Target, beta-hydroxyacyl-ACP dehydratase from Bacteroidota: MLTGDFFNIENLSQDNGSIKADIRLNAGHRIYSGHFPGMPVVPGVCQILIIKEVLCSCESDPALLSEAKVCKFINMMNPSDVSGLTCAITREELPGGGISFSGTLSDTNRTYLKIKGILRKENG

Starting minibinder: DEEEEEEEFSLDALKKLLKKLRKGEIKDIEEIKEIMKKLLRIALGNFNIEVDFESDEEGEENEDDILEKYLRYLESQIRFIMDQIKKRSQ

Modelled complex:
């Protein structure tokens, strides 16, 4: 769980299958002090987990990210260069009982990530 | 240009991969995508994911600029996993 370490979720709201949250990145995290002088990049897994952790905080049952159809990294996310990062998710129940979702990470200037995937419950 | 992992992502294996990356020895975008998929699978659990590094930037970017973007994402991902391993070990 990366919430509280790499990022924090703020101002979470949901309305009829739409979820929105403000994300505050920890730009001072130790992983950024490597050999990226002036150009740190938020790891791709951290960006995906922002989407997952926001979505899961709105679900009472644990759900596994069982399939991500598309994950597009669009603009490079510099944790010190983000202005008001927003996580926006749209979810929809599938006829078979799974959940289809689309998510984006963006700020006022750029879109950083687009992802589409399916959550399925672990029941055999 | 064979895949060389599938072993546990030990700290030593990741350091070696990072060293190859910084020497410019990884130049095949498909290889980078496969490595990224493996690292994401380890970090997120066992699931399928297709990763695409598409830019919505118009115009032509030369291949070196595109390659550099992929390499910077790969380096960031390697450093994340190395940090998680060190945290678990200490």
């Amino acid at each position: 769980m990366l919430t509280g370490d790499f990022f924090n979720i703020e101002n979470l709201s949901q309305d009829n299958g739409s979820i929105k949250a403000d994300i505050r990145l920890n730009a001072g995290h130790r992983i950024y002090s490597g050999h990226f002088p002036g150009m740190p990049v938020v790891p791709g897994v951290c960006q995906i987990l922002i989407i997952k952790e926001v979505l899961c905080s709105c679900e009472s049952d644990p759900a596994l990210l069982s399939e991500a159809k598309v994950c597009k990294f669009i603009n490079m996310m510099n944790p010190s260069d983000v202005s008001g990062l927003t996580c926006a998710i749209t979810r929809e129940e599938l006829p078979g009982g799974g959940i289809s979702f689309s998510g984006t990470l963006s700020d006022t200037n750029r879109t950083y990530l687009k992802i589409k995937g399916i959550l399925r419950k672990e029941n055999g | 240009d064979e895949e060389e992992e599938e072993e546990e992502f030990s700290l030593d294996a990741l350091k070696k991969l990072l060293k190859k990356l910084r020497k410019g020895e990884i130049k095949d975008i498909e290889e980078i995508k496969e490595i990224m998929k493996k690292l994401l699978r380890i970090a997120l659990g066992n699931f399928n994911i297709e990763v695409d590094f598409e830019s919505d930037e118009e115009g032509e970017e030369n291949e070196d600029d595109i390659l550099e973007k992929y390499l910077r994402y790969l380096e960031s991902q390697i450093r994340f996993i190395m940090d998680q391993i060190k945290k678990r070990s200490q």

All structures and binding outcomes here were computed and should not be taken as measurements.

## Round 1: position 50

Carrying Glu50Arg, the modelled complex appeared as stable as that of the parent, the best design so far. Position 50 lay in the binder's strand and formed backbone hydrogen bonds with the target's Ala68 and Cys71. Arginine kept them, which probably explains why reversing the charge mattered so little. The parent was retained.

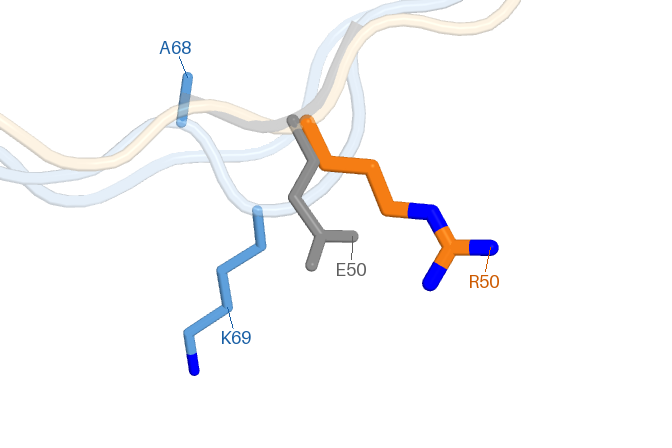
Glu50Arg beside the target's Ala68 and Lys69, with the old side chain in gray, the new one in orange and target residues in blue. Only one of the repeated predictions is pictured each time, with dashes for its possible hydrogen bonds; the discussion ignores those that don't recur across predictions.

## Round 2: positions 56, 75 and 76

Asp56Glu + Glu75Asp + Ser76Ile — predicted call: no difference. In the binder's third helix, isoleucine gave up Ser76's hydrogen bond to the backbone of target Val41 but lay against Ile31, Val41 and Pro43, perhaps an even trade. Binder Asp75 still touched the target's Phe36, while loop residue 56 lost its faint contact with target Ile74. The changes were dropped.

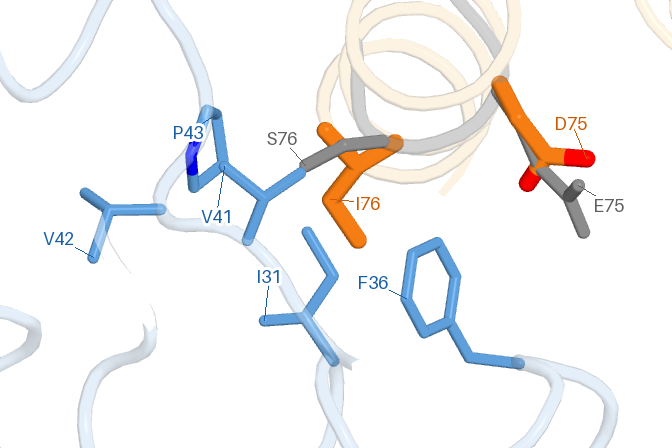
Ser76Ile and Glu75Asp near the target's Ile31, Phe36, Val41 and Pro43.

## Round 3: positions 49 and 52

Ile49Met + Asp52Val yielded a binder modelled to grip the target just as firmly as the parent. Both positions were in the strand. Methionine kept isoleucine's contacts with target Ala68 and Cys71 and also reached Ile48. Valine preserved the backbone hydrogen bonds to target Cys71 and Phe73 and brushed Lys72. The extra contacts brought no evident benefit, and the parent stayed.

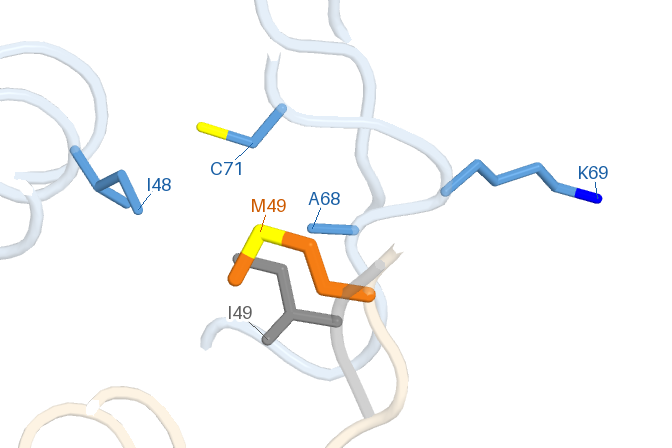
Ile49Met among the target's Ile48, Ala68 and Cys71.

## Round 4: positions 53 and 76

The predicted binding verdict for Phe53Val + Ser76Gly was steady. In the strand, valine still rested on the target's Phe73, so a ring seemed unnecessary there. Glycine lost serine's contacts with target Val41 and only grazed Pro43. Binder Gln77 also let go of target Gly44 and Val45, while binder Lys69 gained a hydrogen bond to the backbone of target Ile74. The contacts did not explain why the losses were tolerated. Neither change was kept.

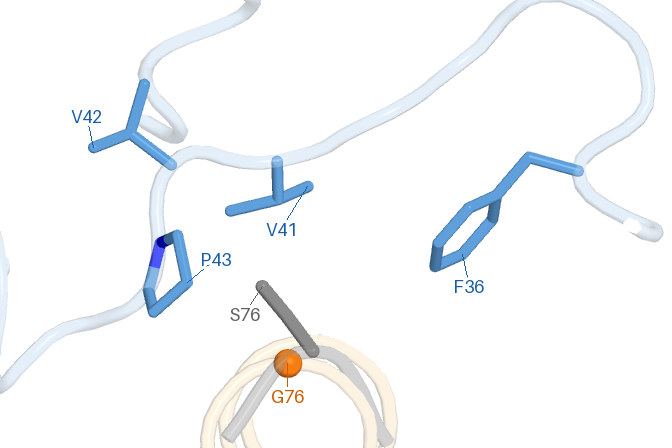
Ser76Gly near the target's Phe36, Val41 and Pro43.

## Round 5: position 48

The Asn48Tyr variant was expected to bind on par with the parent. Residue 48, at the start of the binder's strand, kept its backbone hydrogen bond to target Ala68, and the new ring leaned against Glu67. As at position 50, the backbone seemed to matter more than the side chain. The parent was retained.

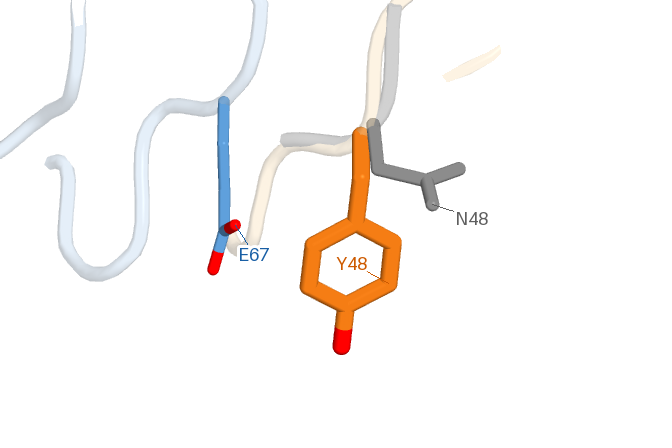
Asn48Tyr beside the target's Glu67.

## Round 6: positions 44, 77 and 79

Carrying Leu44His + Gln77Tyr + Arg79Gln, the binder was predicted to be greatly impaired in binding relative to the parent. Leu44, in the second helix, had nestled against the target's Val45, Ile48 and Leu49; the more polar histidine lost Ile48. In the third helix, tyrosine lacked Gln77's hydrogen bonds to the backbone of target Gly44 and Val45, and residue 79 swapped contact with target Gly34 for a hydrogen bond to His35.

The binder's strand also loosened at Asn48 and Ile49, both of which lost their hold on target Ala68. A poor fit at 44 or 77 may have shifted the binder, but neither was tested alone. All three changes were discarded.

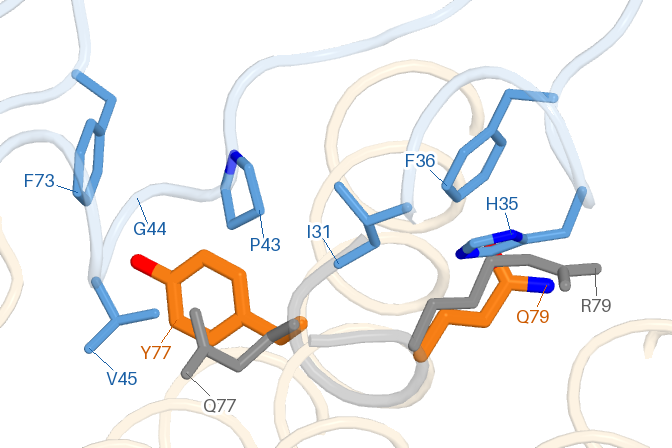
Gln77Tyr and Arg79Gln near the target's His35, Gly44 and Val45.

## Round 7: positions 1 and 47

Carrying Asp1Ser + Phe47Val, the modelled complex appeared more stable than the parent's. Residue 1 had no lasting contact with the target in either form. In the loop before the strand, valine kept phenylalanine's contacts with target Leu65 and Ser66 and exchanged Ala68 for Glu67. Binder Leu44 now reached target Leu65, and binder Glu50 met target Lys69. The smaller side chain may have let this region settle closer, though the two changes were never separated. This design became the parent.

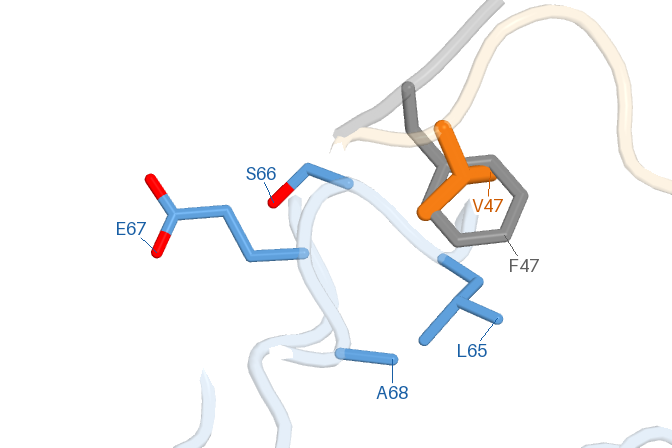
Phe47Val beside the target's Leu65, Ser66, Glu67 and Ala68.

## Round 8: positions 48 and 80

Asn48Pro + Phe80Tyr — predicted call: no difference. Proline touched target Glu67 and kept the backbone hydrogen bond to Ala68, which it could still accept through its carbonyl. In the third helix, tyrosine held phenylalanine's place against target Phe6, Pro43, Val45 and Cys46 but lost Leu2. This largely nonpolar patch seemed to accept either ring. The parent stayed.

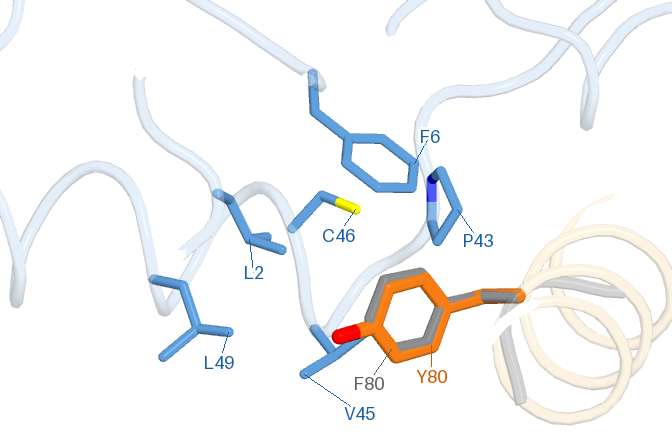
Phe80Tyr among the target's Leu2, Phe6, Pro43, Val45 and Cys46.

## Round 9: positions 50, 73 and 80

Glu50Lys + Tyr73Ile + Phe80Tyr yielded a binder modelled to grip the target more firmly than the parent. Lys50 kept the strand's backbone bonds, and Tyr80 sat as in round 8. Binder Tyr73, in the third helix, had touched target Val41, Gly44, Phe73 and Met76, with hydrogen bonds to Gln47 and the backbone of Asn75 and Met77. Isoleucine kept only Phe73 and Met76, while binder Met36 newly reached the target's Phe73.

Losing so many contacts did not readily explain a gain, although a compact side chain may have let the helices close around the target's ring. Earlier neutral rounds involving positions 50 and 80 pointed toward Tyr73Ile without isolating it. All three changes were carried forward.

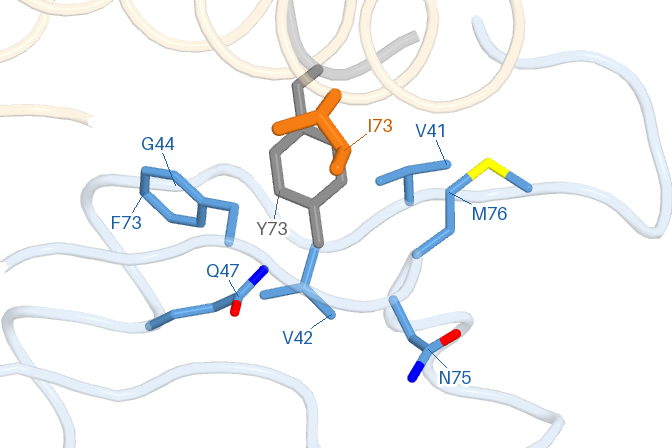
Tyr73Ile near the target's Val41, Gly44, Gln47, Phe73, Asn75 and Met76.

## Round 10: position 40

The predicted binding verdict for Leu40Glu was sharply worsened. From the second helix, leucine had fitted against the target's Val45, Ile48 and Phe73, whereas glutamate only skimmed Val45. Binder Met36 and Ile73 also lost the target's Phe73. A carboxylate is costly to bury among nonpolar groups, and it probably broke up this hydrophobic cluster. A regained salt bridge between binder Lys87 and target Asp5 did not compensate, and the change was rejected.

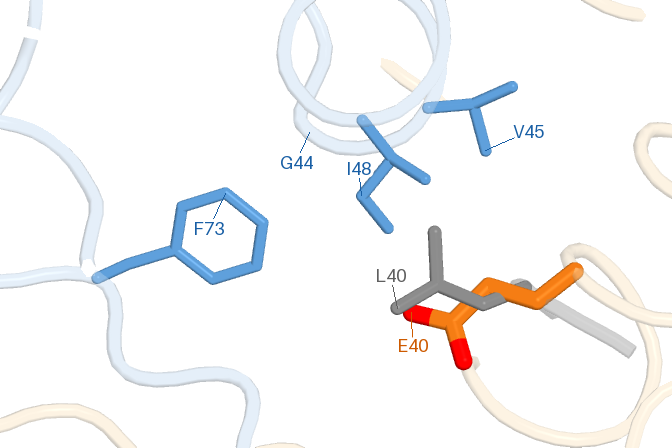
Leu40Glu facing the target's Val45, Ile48 and Phe73.

## Round 11: positions 54, 76 and 87

The Glu54Tyr + Ser76Leu + Lys87Glu variant was expected to bind much more weakly than the parent. Tyr54 kept the strand's backbone bond to target Phe73 but lost glutamate's salt bridge to Lys72. Leu76 touched target Phe36 and Val41 without serine's hydrogen bond.

In the third helix, Glu87 replaced a like-charge encounter with target Arg30 by a salt bridge, but binder Asp83 lost its own bridge to that arginine, so the pairing merely moved. Binder Asp56 also lost a hydrogen bond to target Asn75. These polar losses may have contributed, though no single change could be blamed. The parent was retained.

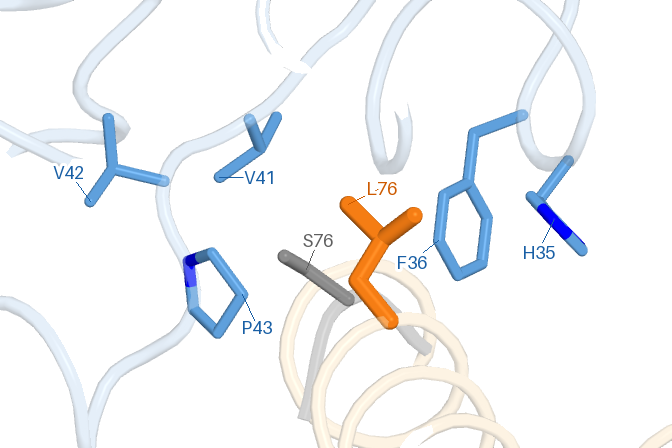
Ser76Leu near the target's Phe36, Val41 and Pro43.

## Round 12: positions 51, 54 and 83

Carrying Val51Lys + Glu54Asp + Asp83Phe, the binder was predicted to be severely impaired in binding. Val51 had rested on the target's Phe73, while lysine found no lasting partner. The shorter Asp54 hardly reached target Lys72, losing both that salt bridge and the backbone bond to Phe73. In the third helix, Phe83 lay against target Arg30 and Ile31 but could not replace aspartate's salt bridge. Binder Ile49 and Lys50 also came away from target Cys71, suggesting that the strand had partly peeled off. None of the changes was kept.

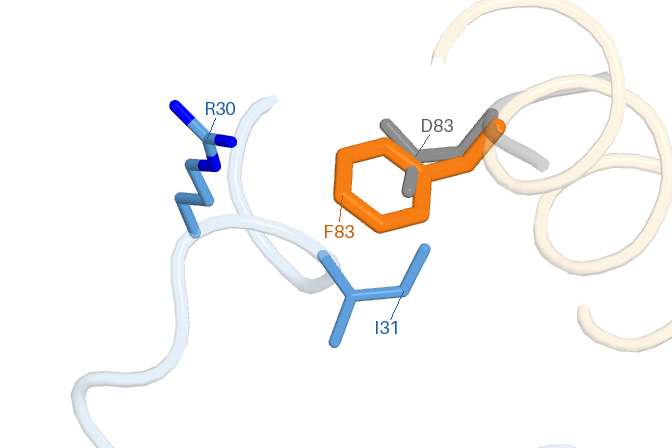
Asp83Phe beside the target's Arg30 and Ile31.

## Round 13: positions 44 and 53

Carrying Leu44Phe + Phe53Trp, the modelled complex appeared far less stable than the parent's. Phe44 kept leucine's contacts with target Val45, Ile48 and Leu49 and added Leu65. Trp53 stayed on target Phe73, while binder Ile73 lost target Met76. The contacts gave little reason for so large a drop; two bulkier side chains may have crowded an already snug interface. The parent stayed.

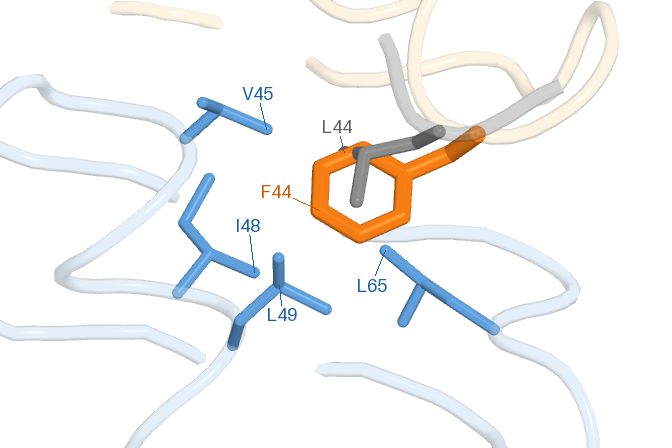
Leu44Phe against the target's Val45, Ile48, Leu49 and Leu65.

## Round 14: position 76

Ser76Trp — predicted call: better. Serine had engaged only the target's Val41. Tryptophan gave up the hydrogen bond there but spread across Ile31, Tyr32, Phe36, Pro40 and Val41. Its broad ring system probably filled an aromatic, nonpolar pocket that isoleucine and leucine had only partly occupied, as neither had reached Tyr32 or Pro40. Made alone, the change could be credited with the gain, and this design became the parent.

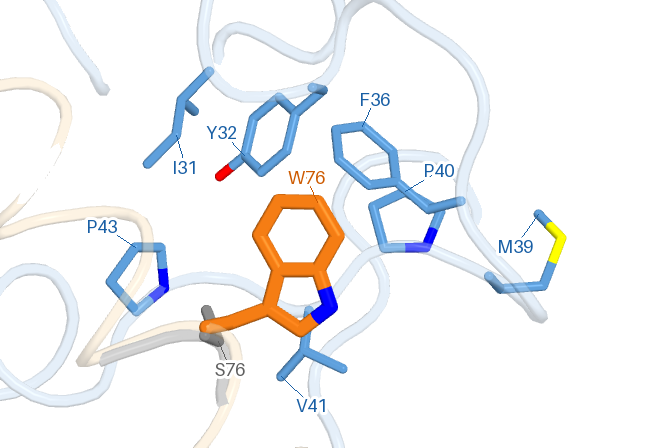
Ser76Trp among the target's Ile31, Tyr32, Phe36, Pro40 and Val41.

## Round 15: positions 50, 53 and 76

Lys50Arg + Phe53Leu + Trp76Ala yielded a binder modelled to grip the target far less firmly than the parent. Arg50 kept its backbone bonds but lost contact with target Lys69, and Leu53 stayed on target Phe73, which binder Met36 no longer touched. Alanine reached only target Val41 and Pro43, vacating most of tryptophan's pocket. That was the likeliest cause, since arginine at 50 and a smaller residue at 53 had been tolerated before. The changes were discarded.

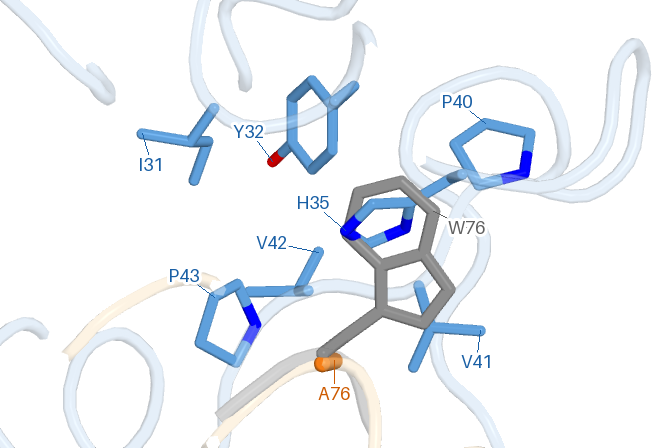
Trp76Ala near the target's Ile31, Tyr32, Pro40, Val41 and Pro43.

## Round 16: positions 52, 77 and 87

The predicted binding verdict for Asp52Asn + Gln77Arg + Lys87Leu was greatly worsened. The variant could not be placed reliably on the target, so its contacts were unknown. In the parent, Asp52 had paired with the backbone of target Cys71 and Phe73, Gln77 had hydrogen-bonded to Gly44 and Val45, and Lys87 had sat near Arg30. Because position 52 had tolerated valine, a long, charged arginine at the closely fitted position 77 was a plausible but unproven cause. The parent was retained.

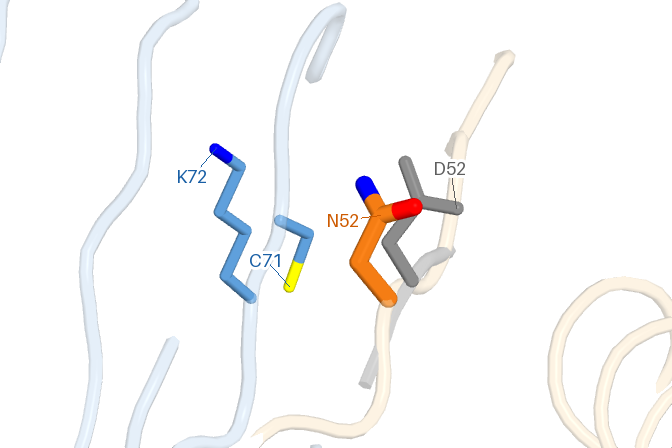
Asp52Asn beside the target's Cys71 and Lys72.

## The overall best design

The best design came from round 14 and carried Asp1Ser + Phe47Val + Glu50Lys + Tyr73Ile + Ser76Trp + Phe80Tyr. It was predicted to bind far better than the start, with a confidently modelled interface.

Final sequence: SEEEEEEEFSLDALKKLLKKLRKGEIKDIEEIKEIMKKLLRIALGNVNIKVDFESDEEGEENEDDILEKYLRILEWQIRYIMDQIKKRSQ

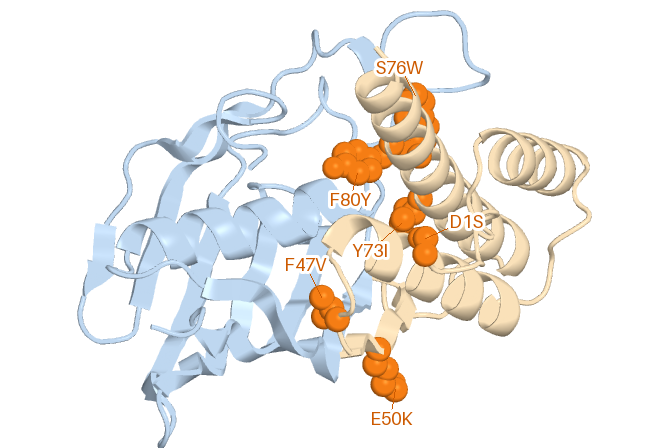
The final complex, with the target in pale blue, the binder in pale orange and side chains that differ from the start as orange spheres.

## What the target wanted

The predictions favored a binder strand, residues 48 to 54, paired backbone to backbone with the target's stretch from Ser66 to Phe73. Side chains at 48, 50 and 52 could vary. Beside the strand, they favored compact hydrophobic residues: Leu40, Val51 and Ile73 around the target's Phe73, Leu44 against its Val45, Ile48 and Leu49, and Val47 by its Leu65. The clearest warning was against burying a charge at 40. Rings at 44, lysine at 51 and tryptophan at 53 appeared only in combinations that fared badly.

On the third helix, the predictions favored aromatic bulk at two sites: tryptophan at 76, in the target pocket lined by Ile31, Tyr32, Phe36, Pro40 and Val41, and phenylalanine or tyrosine at 80, over the target's Phe6, Pro43, Val45 and Cys46. They also supported keeping Gln77 rather than a larger residue, Glu54 opposite target Lys72, and Asp83 opposite target Arg30, although these were only ever replaced alongside other changes.